Scientist: The target is an acetyltransferase (GNAT) domain-containing protein from Hyphomicrobiales, and the binder is a small designed protein.
Target sequence: MFAFQPITPDTEGFDALLRASLSENHGMLQRLQENWRNGANRFSRPGETLLGAFDGRSLVGICGRNIDPYTGNPKAGRVRHLYVAPPGRRQGIGRMLVTAIAECAVPFFGHLNARAPEFAFPFYERLGFSRIENDPYVTHRLRLKA
Starting binder, our first baseline: NKELENADIIIELQSSKGKAQLPFKMGKSEKELRKDVKKFMKKEGLKPKYAELILRILLRFRGPKVRLSFNLPDDIFIKKKK

Folding the sequences together gives this model.
């Protein structure tokens, strides 16, 4: 059974997920934890969330949603910090995380921006995100249906 | 609660005004799931305008047993009369 629910960096299993991400040379969970602890990003504004994916009791994936800090538009959201540990891969957990982030964003945002690495472009595009070119902060955008 | 125990998908909705759990069984048509969504939302006192949101979530998560928990705006709950 999978569960998808709000978490924080203090949630049991987060440190193990952080260690897995660092062993793959990904620093995004370390930055997430730092920004949470110092107050720079507590995912606390309306429409913000940090979502965890659980396989049974084990935290195996994470994805966040913020009001987009690179725009002055409070109706613009941003998908951030997507990571799925190896035990959770090949089970579609990344797809389920971003799907949950996007569908539950509808009451709060008109669209979601993402800055994806090139290897993840097909992943976001299969989920309905459109490619945005020539933008330093956005590679992909999803328009949200009301 | 037997409906929750037997559900394939549980959607938990919460805000500062309340919390609701919506149990669904899969293997149903979109038309049947839409009927179930409307039924459970009425039972839990949720505004109908969110029914399409819930149905889209169900159609996107057709698979093994899943629990989904979301924070939503307070206006999802129908205001109680005095």
């Amino acid at each position: 059974m999978f569960a998808f629910q709000p978490i924080t960096p203090d949630t049991e299993g987060f440190d193990a997920l952080l260690r897995a991400s660092l062993s793959e040379n990904h620093g995004m969970l370390q930055r997430l934890q730092e920004n949470w602890r110092n107050g720079a990003n507590r995912f606390s504004r309306p429409g913000e969330t940090l979502l965890g994916a659980f396989d049974g009791r084990s935290l195996v994936g994470i994805c966040g949603r913020n009001i987009d800090p690179y725009t002055g538009n409070p109706k613009a959201g941003r998908v951030r910090h997507l990571y799925v540990a190896p035990p959770g891969r090949r089970q579609g957990i990344g797809r389920m995380l971003v799907t949950a982030i996007a569908e539950c964003a509808v009451p709060f945002f008109g669209h979601l921006n993402a800055r994806a690495p090139e290897f993840a472009f097909p992943f976001y595009e299969r989920l309905g995100f459109s490619r945005i070119e020539n933008d330093p902060y956005v590679t992909h955008r999803l328009r949200l249906k009301a | 609660n037997k409906e929750l125990e037997n559900a394939d998908i549980i959607i938990e909705l919460q805000s500062s005004k309340g919390k609701a759990q919506l149990p669904f069984k899969m293997g149903k048509s979109e038309k049947e799931l839409r009927k179930d969504v409307k039924k459970f939302m009425k039972k839990e006192g949720l505004k109908p305008k969110y029914a399409e949101l819930i149905l889209r979530i169900l159609l996107r998560f057709r698979g093994p047993k899943v629990r989904l928990s979301f924070n939503l705006p307070d206006d999802i709950f129908i205001k109680k009369k005095k």
Where do they meet?

Colleague: On the target, the site combines a helix (Met96, Thr99, Ala100, Glu103, Cys104), the strand from Phe2 to Pro6, and a loop with Pro107 and Phe108. The binder lays its helix 3 near the target's helix and runs its strand 3 along the target's strand, with backbone hydrogen bonds to target Phe2 and Phe4. All structures and outcomes here are computed: a prediction model judges each change in binding, and nothing is measured in the lab.

Scientist: The first candidate carries M41A in binder helix 2 and R60K in helix 3. Is it better, worse or the same as the baseline?

Colleague: Better, by prediction, so it becomes the baseline. Binder Arg60 packs on target Thr99, hydrogen-bonds to it, and forms a salt bridge with target Glu103. Lys60 gives up the hydrogen bond but keeps the packing and the salt bridge, plausibly because it is still positively charged. Residue 41 has no steady target contact before or after, so the contacts don't explain the gain.

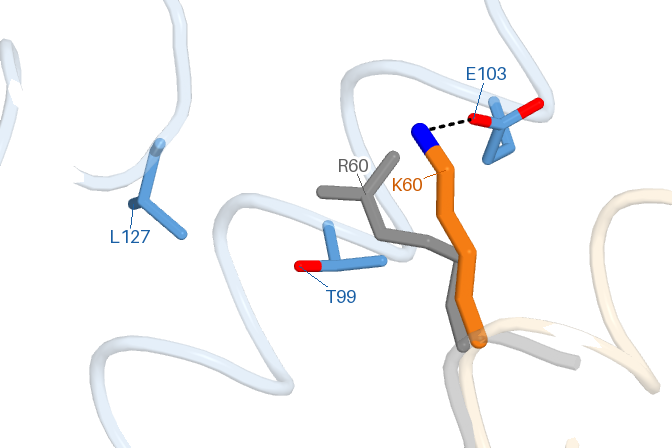
Close-up of R60K near target Thr99 and Glu103, with the old side chain gray, the new one orange and the target's residues blue. These views use one predicted model apiece and draw its polar contacts as dashes; the text counts only contacts that most of the models share.

Scientist: Next, V66W and S69Q, both in binder strand 3. Do they weaken or strengthen binding?

Colleague: Neither; predicted binding is steady, and the baseline stays. Binder Val66 packs on target Phe4, while Trp66 spreads over target Phe2, Phe4 and Met96. Gln69 keeps Ser69's packing on target Gln5 and its backbone hydrogen bond with Phe4. The larger aromatic finds more surface, but binder Lys60 loses its packing on target Glu103, which may offset that.

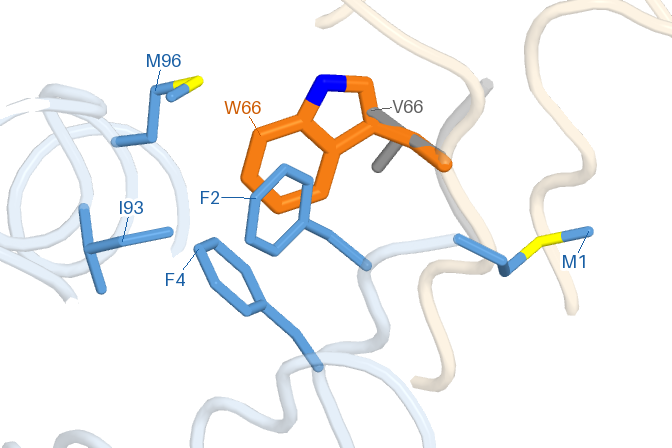
Close-up of V66W with target Phe2, Phe4 and Met96.

Scientist: Sort the candidate with L68V and S69N, again in strand 3: stronger binder, weaker binder, or no change?

Colleague: Weaker binder, by a large predicted margin, so it is dropped. Yet the contacts look intact: binder Val68 still packs on target Phe4, as Leu68 does, and Asn69 keeps Ser69's contacts while adding target Pro6. Val68 is smaller and may fill the space less well, but the contacts don't account for so large a drop, and the two mutations aren't separated.

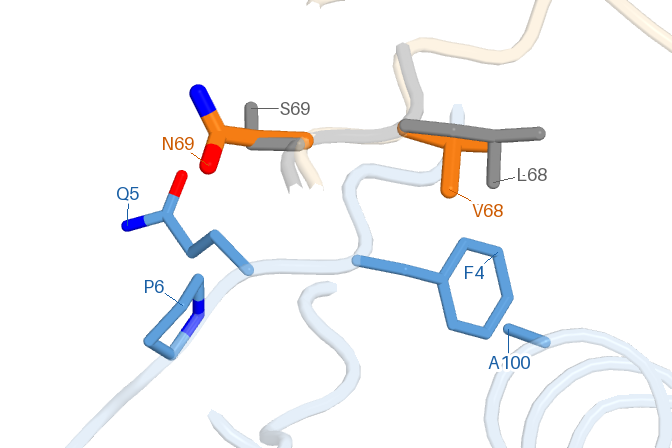
Close-up of S69N and L68V with target Phe4, Gln5 and Pro6.

Scientist: Now L58V in helix 3 with S69V in strand 3. Does this candidate stick better to the target?

Colleague: Yes, predicted binding improves, and both mutations join the baseline. Binder Val69 keeps the backbone hydrogen bond with target Phe4 and the packing on Gln5, and also packs on Pro6. A nonpolar side chain probably suits that proline better than Ser69 did. Residue 58 has no steady target contact either way, so its share is unknown.

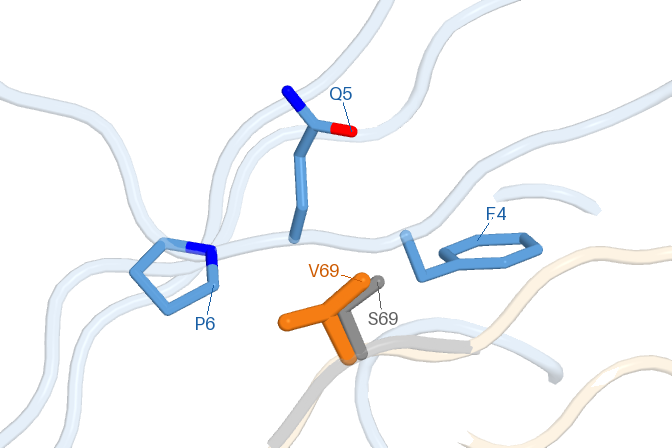
Close-up of S69V with target Phe4, Gln5 and Pro6.

Scientist: Say what R56N in helix 3 and V66L in strand 3 do to the interaction.

Colleague: They loosen it, according to the prediction, and the baseline stands. Binder Arg56 forms a salt bridge with target Glu103; uncharged Asn56 can't, and only grazes it. Leu66 keeps Val66's packing on target Phe2 but loses Phe4. Either loss could contribute, and the pair doesn't show which matters more.

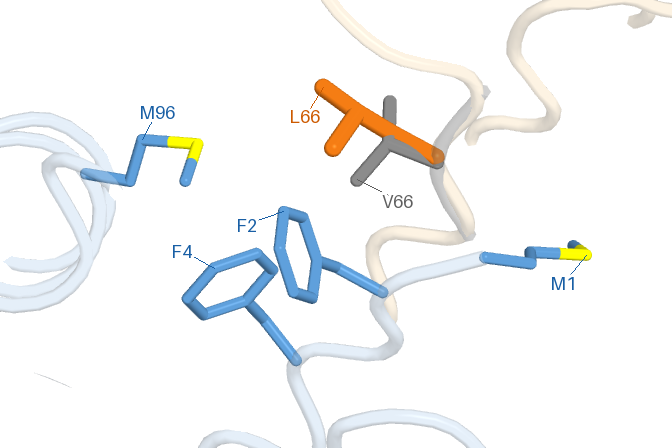
Close-up of V66L with target Phe2 and Phe4.

Scientist: Can a candidate with F61T in helix 3 and P73A in the loop after strand 3 out-bind the baseline?

Colleague: No, it is predicted to fall far short. Binder Phe61 packs on target Met96, Thr99 and Ala100, and Pro73 on Pro107 and Phe108; their replacements hold no steady contact. Small, polar Thr61 probably can't replace the broad nonpolar face of Phe61. Binder Tyr50 also loses target Pro107, and Pro64 loses Phe2. The baseline is unchanged.

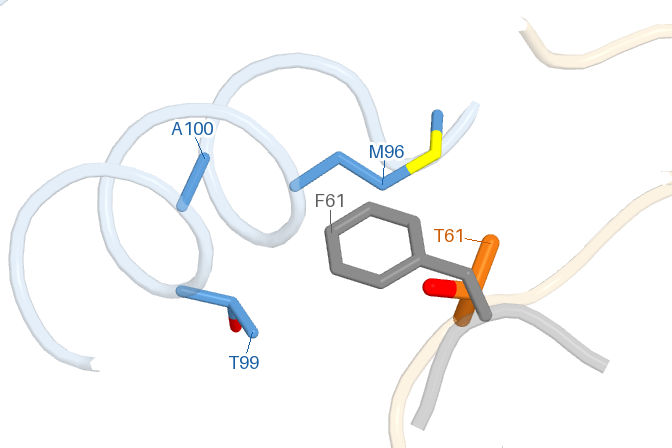
Close-up of F61T with target Met96, Thr99 and Ala100.

Scientist: What about L53E in helix 3 with L68Q in strand 3: better, worse or the same?

Colleague: Much worse, by prediction, and not carried forward. In the baseline, binder Leu53 packs on target Pro107 and Leu68 on Phe4. The model finds no reliable placement for the changed binder, so there are no new contacts to read. A likely reason is that a charged and a polar side chain replace two greasy ones.

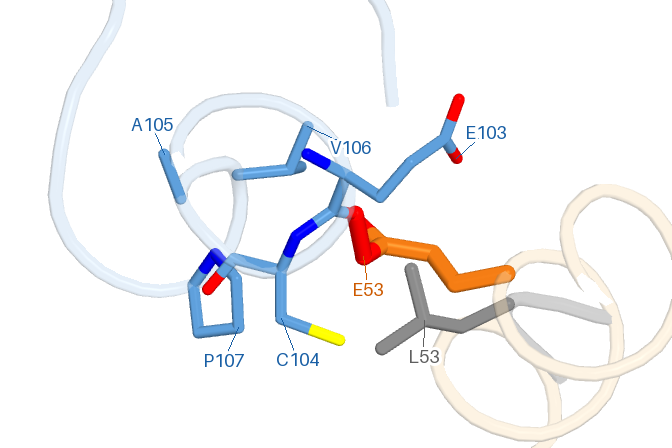
Close-up of L53E with target Glu103, Cys104 and Pro107.

Scientist: Do Y50R in helix 3 and V66E in strand 3 weaken or strengthen binding?

Colleague: They weaken it greatly in the prediction, so the baseline stays. Binder Tyr50 packs on target Pro107, and Val66 on Phe2 and Phe4. With Arg50 and Glu66 the model again can't place the binder dependably. Putting charge where nonpolar packing was is the probable problem, though the two positions aren't tested apart.

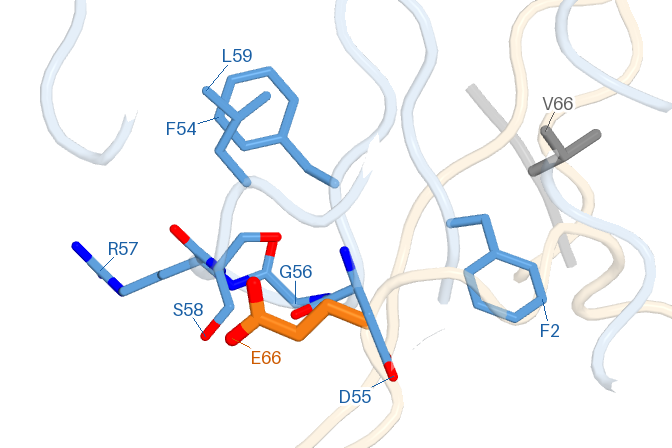
Close-up of V66E near target Phe2, with the variant laid onto the earlier design's pose.

Scientist: Into which bin goes I57V in helix 3 with L68K in strand 3: stronger, weaker or no change?

Colleague: Weaker, with a large predicted loss, so it is set aside. Binder Val57 keeps Ile57's packing on target Glu103, and Lys68 still packs on Phe4. But binder Pro64 and Val66 both lose target Phe2. Lysine's charge may sit poorly in this greasy patch, although I57V isn't ruled out as a contributor.

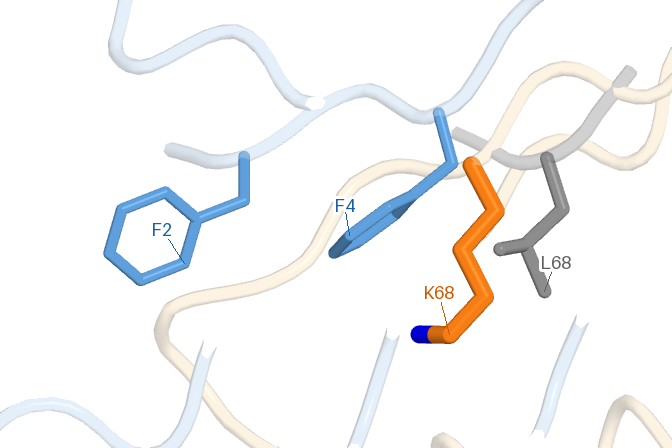
Close-up of L68K with target Phe2 and Phe4.

Scientist: L53I and R56Y are both in helix 3. Does that candidate stick better?

Colleague: No, it is predicted to bind far worse, and the baseline remains. Binder Ile53 still packs on target Pro107, as Leu53 does. Tyr56 swaps Arg56's salt bridge with target Glu103 for packing and a hydrogen bond at Lys145. Losing that charge pairing may hurt, but it is hard to credit with the whole drop.

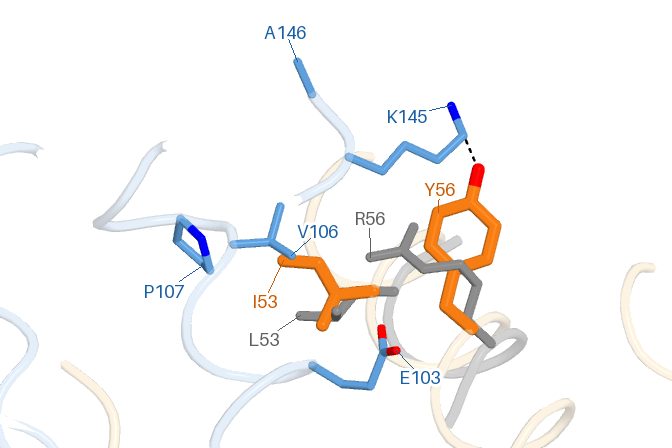
Close-up of R56Y and L53I with target Glu103, Pro107 and Lys145.

Scientist: Say what K65R, in the loop before strand 3, and N71Q, in that strand, do to the interaction.

Colleague: Nothing notable; the predicted interaction holds, and the baseline is kept. Binder Arg65 retains the backbone hydrogen bond with target Phe2 but loses Lys65's packing on Met1. Gln71 packs on target Pro6, where Asn71 only brushes Pro6 and Phe108. The small loss and small gain may balance, and residue 65 keeps its positive charge.

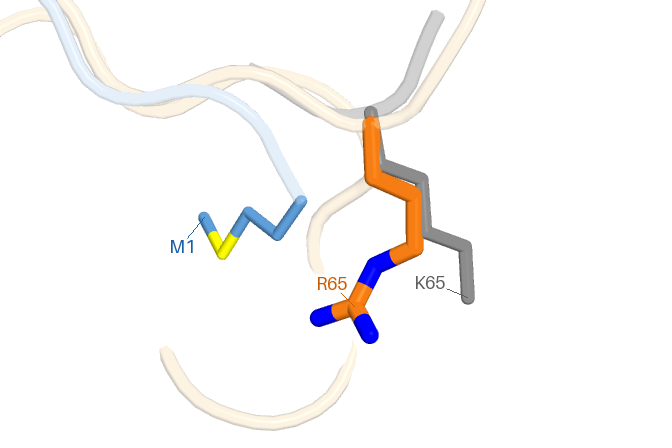
Close-up of K65R with target Met1.

Scientist: Can L53F in helix 3 plus K65Y in the loop out-bind the baseline?

Colleague: No, the prediction puts it far behind, so neither mutation is kept. Binder Leu53 packs on target Pro107, while Lys65 packs on Met1 and has a backbone hydrogen bond with Phe2. The altered complex has no trustworthy placement. Phe53 is still nonpolar, so greasiness alone doesn't seem to be enough; its bulk may be a problem, or Tyr65 may be.

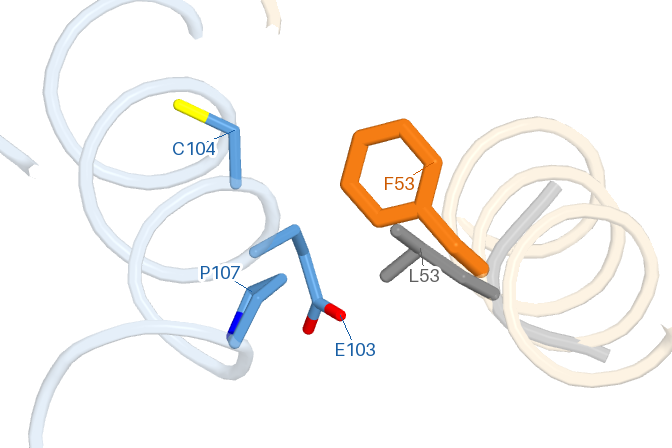
Close-up of L53F with target Glu103, Cys104 and Pro107.

Scientist: Is the candidate with F70Y in strand 3 and P73I in the following loop better, worse or the same?

Colleague: Far worse, as predicted, and the baseline doesn't move. Binder Phe70 packs on target Ala100 and Cys104, and Pro73 on Pro107 and Phe108. Tyr70 and Ile73 hold none of these steadily, and binder Val66 loses target Phe2. Tyr70's added polar group may be unwelcome against that nonpolar surface, but P73I is confounded with it.

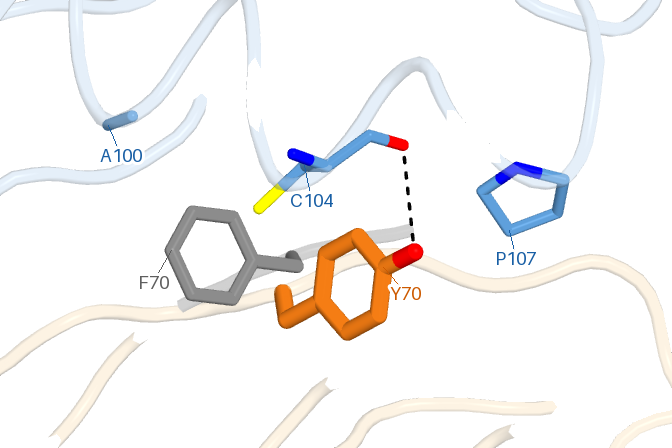
Close-up of F70Y with target Ala100, Cys104 and Pro107.

Scientist: Do R56W in helix 3 and P64L in the loop before strand 3 weaken or strengthen binding?

Colleague: Neither, in the prediction: binding is about level and the baseline stays. That is surprising from the contacts. Binder Trp56 loses Arg56's salt bridge and only skims target Glu103; Leu64 trades Pro64's packing on target Phe2 for Met96; and binder Val66 loses both Phe2 and Phe4. The contacts don't explain why this costs nothing, but they do warn against calling the Arg56 salt bridge indispensable.

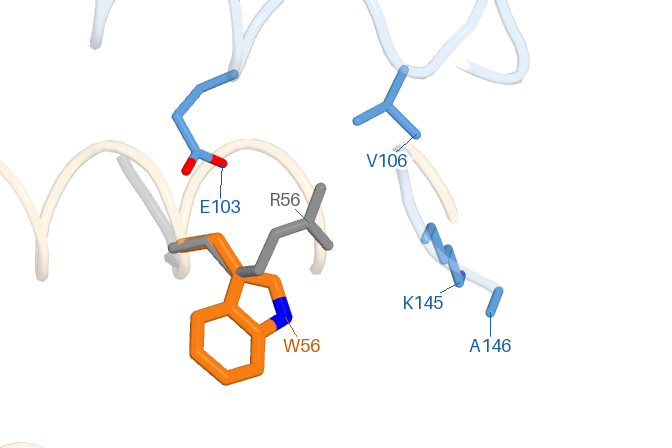
Close-up of R56W with target Glu103, Val106 and Lys145.

Scientist: Which bin for K65Y in the loop with L68F in strand 3: stronger, weaker or no change?

Colleague: Weaker, and by a lot in the prediction, so it isn't adopted. Binder Phe68 still packs on target Phe4, but Tyr65 loses Lys65's packing on Met1 and the backbone hydrogen bond with Phe2. Binder Pro73 also loses target Pro107. New contacts from binder Leu53 and Arg56 don't compensate. Tyr65's loss of positive charge may matter, as may the larger ring at 68.

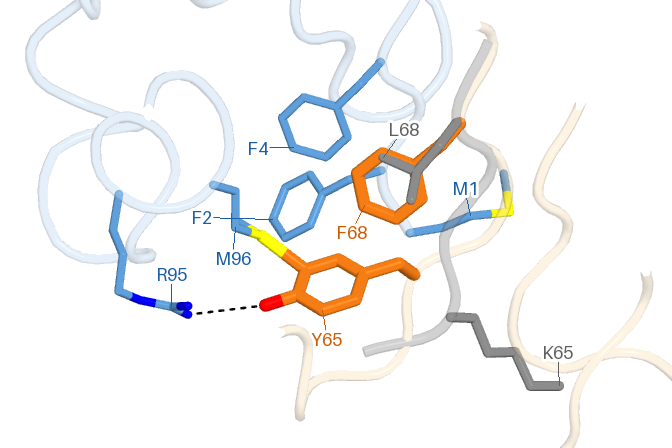
Close-up of K65Y and L68F with target Met1, Phe2 and Phe4.

Scientist: K65R returns, now with F70Y. Does this candidate stick better to the target?

Colleague: No, predicted binding is much worse, and the baseline holds. Binder Arg65 keeps all of Lys65's contacts here. Tyr70 keeps target Cys104 but loses Ala100, and binder Pro73 loses Pro107. Since K65R was harmless alongside N71Q, suspicion falls on F70Y: the extra polar group probably doesn't suit this nonpolar spot.

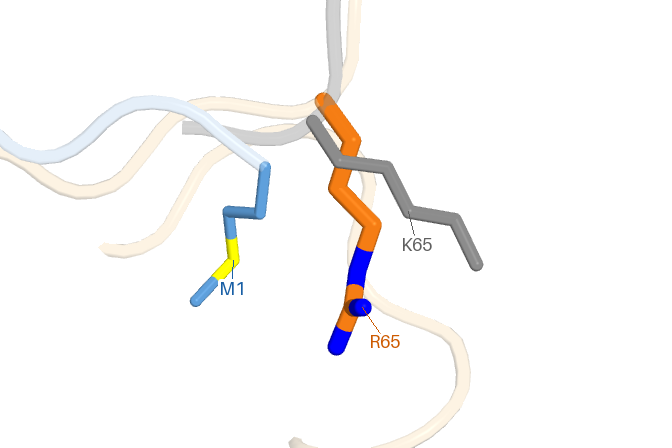
Close-up of K65R with target Met1.

Scientist: Say what R67Q and L68V, neighbors in strand 3, do to the interaction.

Colleague: They loosen it severely, by prediction, and are left out. Binder Gln67 keeps the backbone hydrogen bonds with target Phe2 and Phe4 but loses Arg67's packing on Ala3 and hydrogen bond to Gln5. Val68 still packs on target Phe4, yet binder Pro64 and Val66 lose Phe2. Gln67's shorter reach may contribute, though L68V also featured in an earlier large loss.

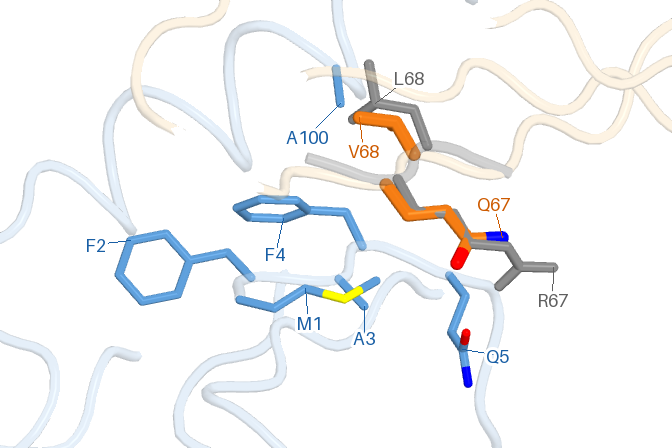
Close-up of R67Q and L68V with target Ala3, Phe4 and Gln5.

Scientist: Can L72M and D75S, both in the loop after strand 3, out-bind the baseline?

Colleague: Yes, they are predicted to, and both are carried forward. Binder Leu72 only lightly touches target Cys104, Pro107 and Phe108, whereas Met72 packs firmly on Cys104 and Pro107. Its longer, flexible nonpolar chain probably suits that surface. Binder Leu53 also gains target Glu103 and Val106. Residue 75 has no steady contact either way, so its effect can't be read.

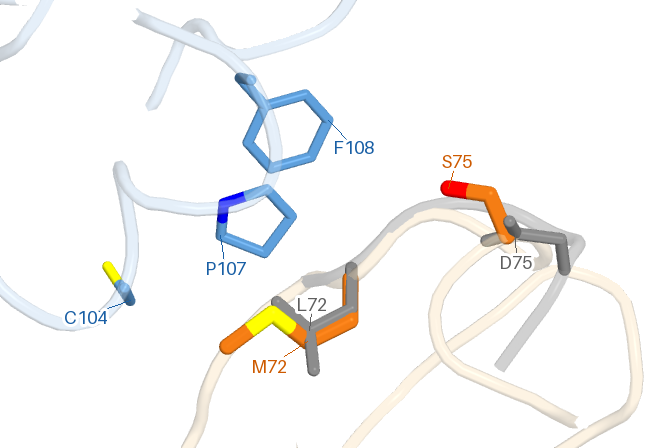
Close-up of L72M and D75S with target Cys104, Pro107 and Phe108.

Scientist: Which design is best overall, then?

Colleague: This last one, with M41A, R60K, L58V, S69V, L72M and D75S together. It is predicted to bind far better than the start, with a confidently modelled interface, though whether it really binds is unknown.
Final binder: NKELENADIIIELQSSKGKAQLPFKMGKSEKELRKDVKKFAKKEGLKPKYAELILRIVLKFRGPKVRLVFNMPDSIFIKKKK

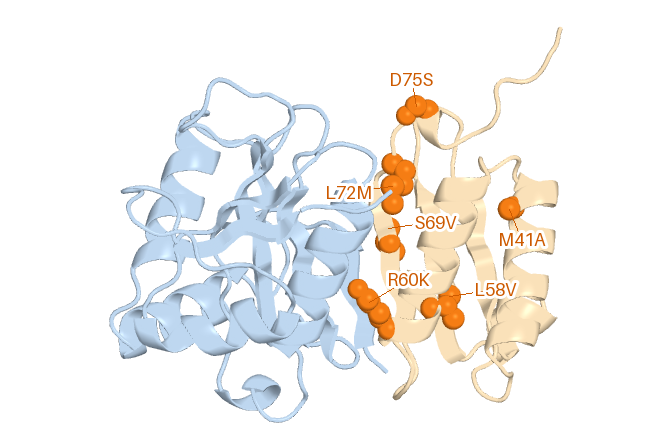
The whole final complex, with the target pale blue, the binder pale orange and the side chains that differ from the start as orange spheres.

Scientist: What does this target want from a binder?

Colleague: The predictions favor a nonpolar core with positive charge beside it. On binder helix 3, keep Phe61 against target Met96, Thr99 and Ala100, Tyr50 against Pro107, and Leu53 near Glu103, Val106 and Pro107. Every replacement tried there scores far worse, always alongside a second mutation. Lys60 suits target Glu103; Arg56 can pair with it too, but its replacements range from neutral to far worse.

Scientist: And along the strand and loops?

Colleague: Leave Leu68 on target Phe4: valine, glutamine, lysine and phenylalanine all coincide with large predicted losses, though never alone. Keep Phe70 without tyrosine's polar group. Position 69 favors valine beside target Pro6, and 66 favors a nonpolar chain, with glutamate a poor prospect. In the loops, the predictions favor Met72 on Cys104 and Pro107, Pro73 on Pro107 and Phe108, and a positive residue at 65, where arginine can be tolerated but tyrosine accompanies large losses. Above all, avoid putting charged or polar groups into the greasy contacts, and don't assume that a preserved contact means preserved binding.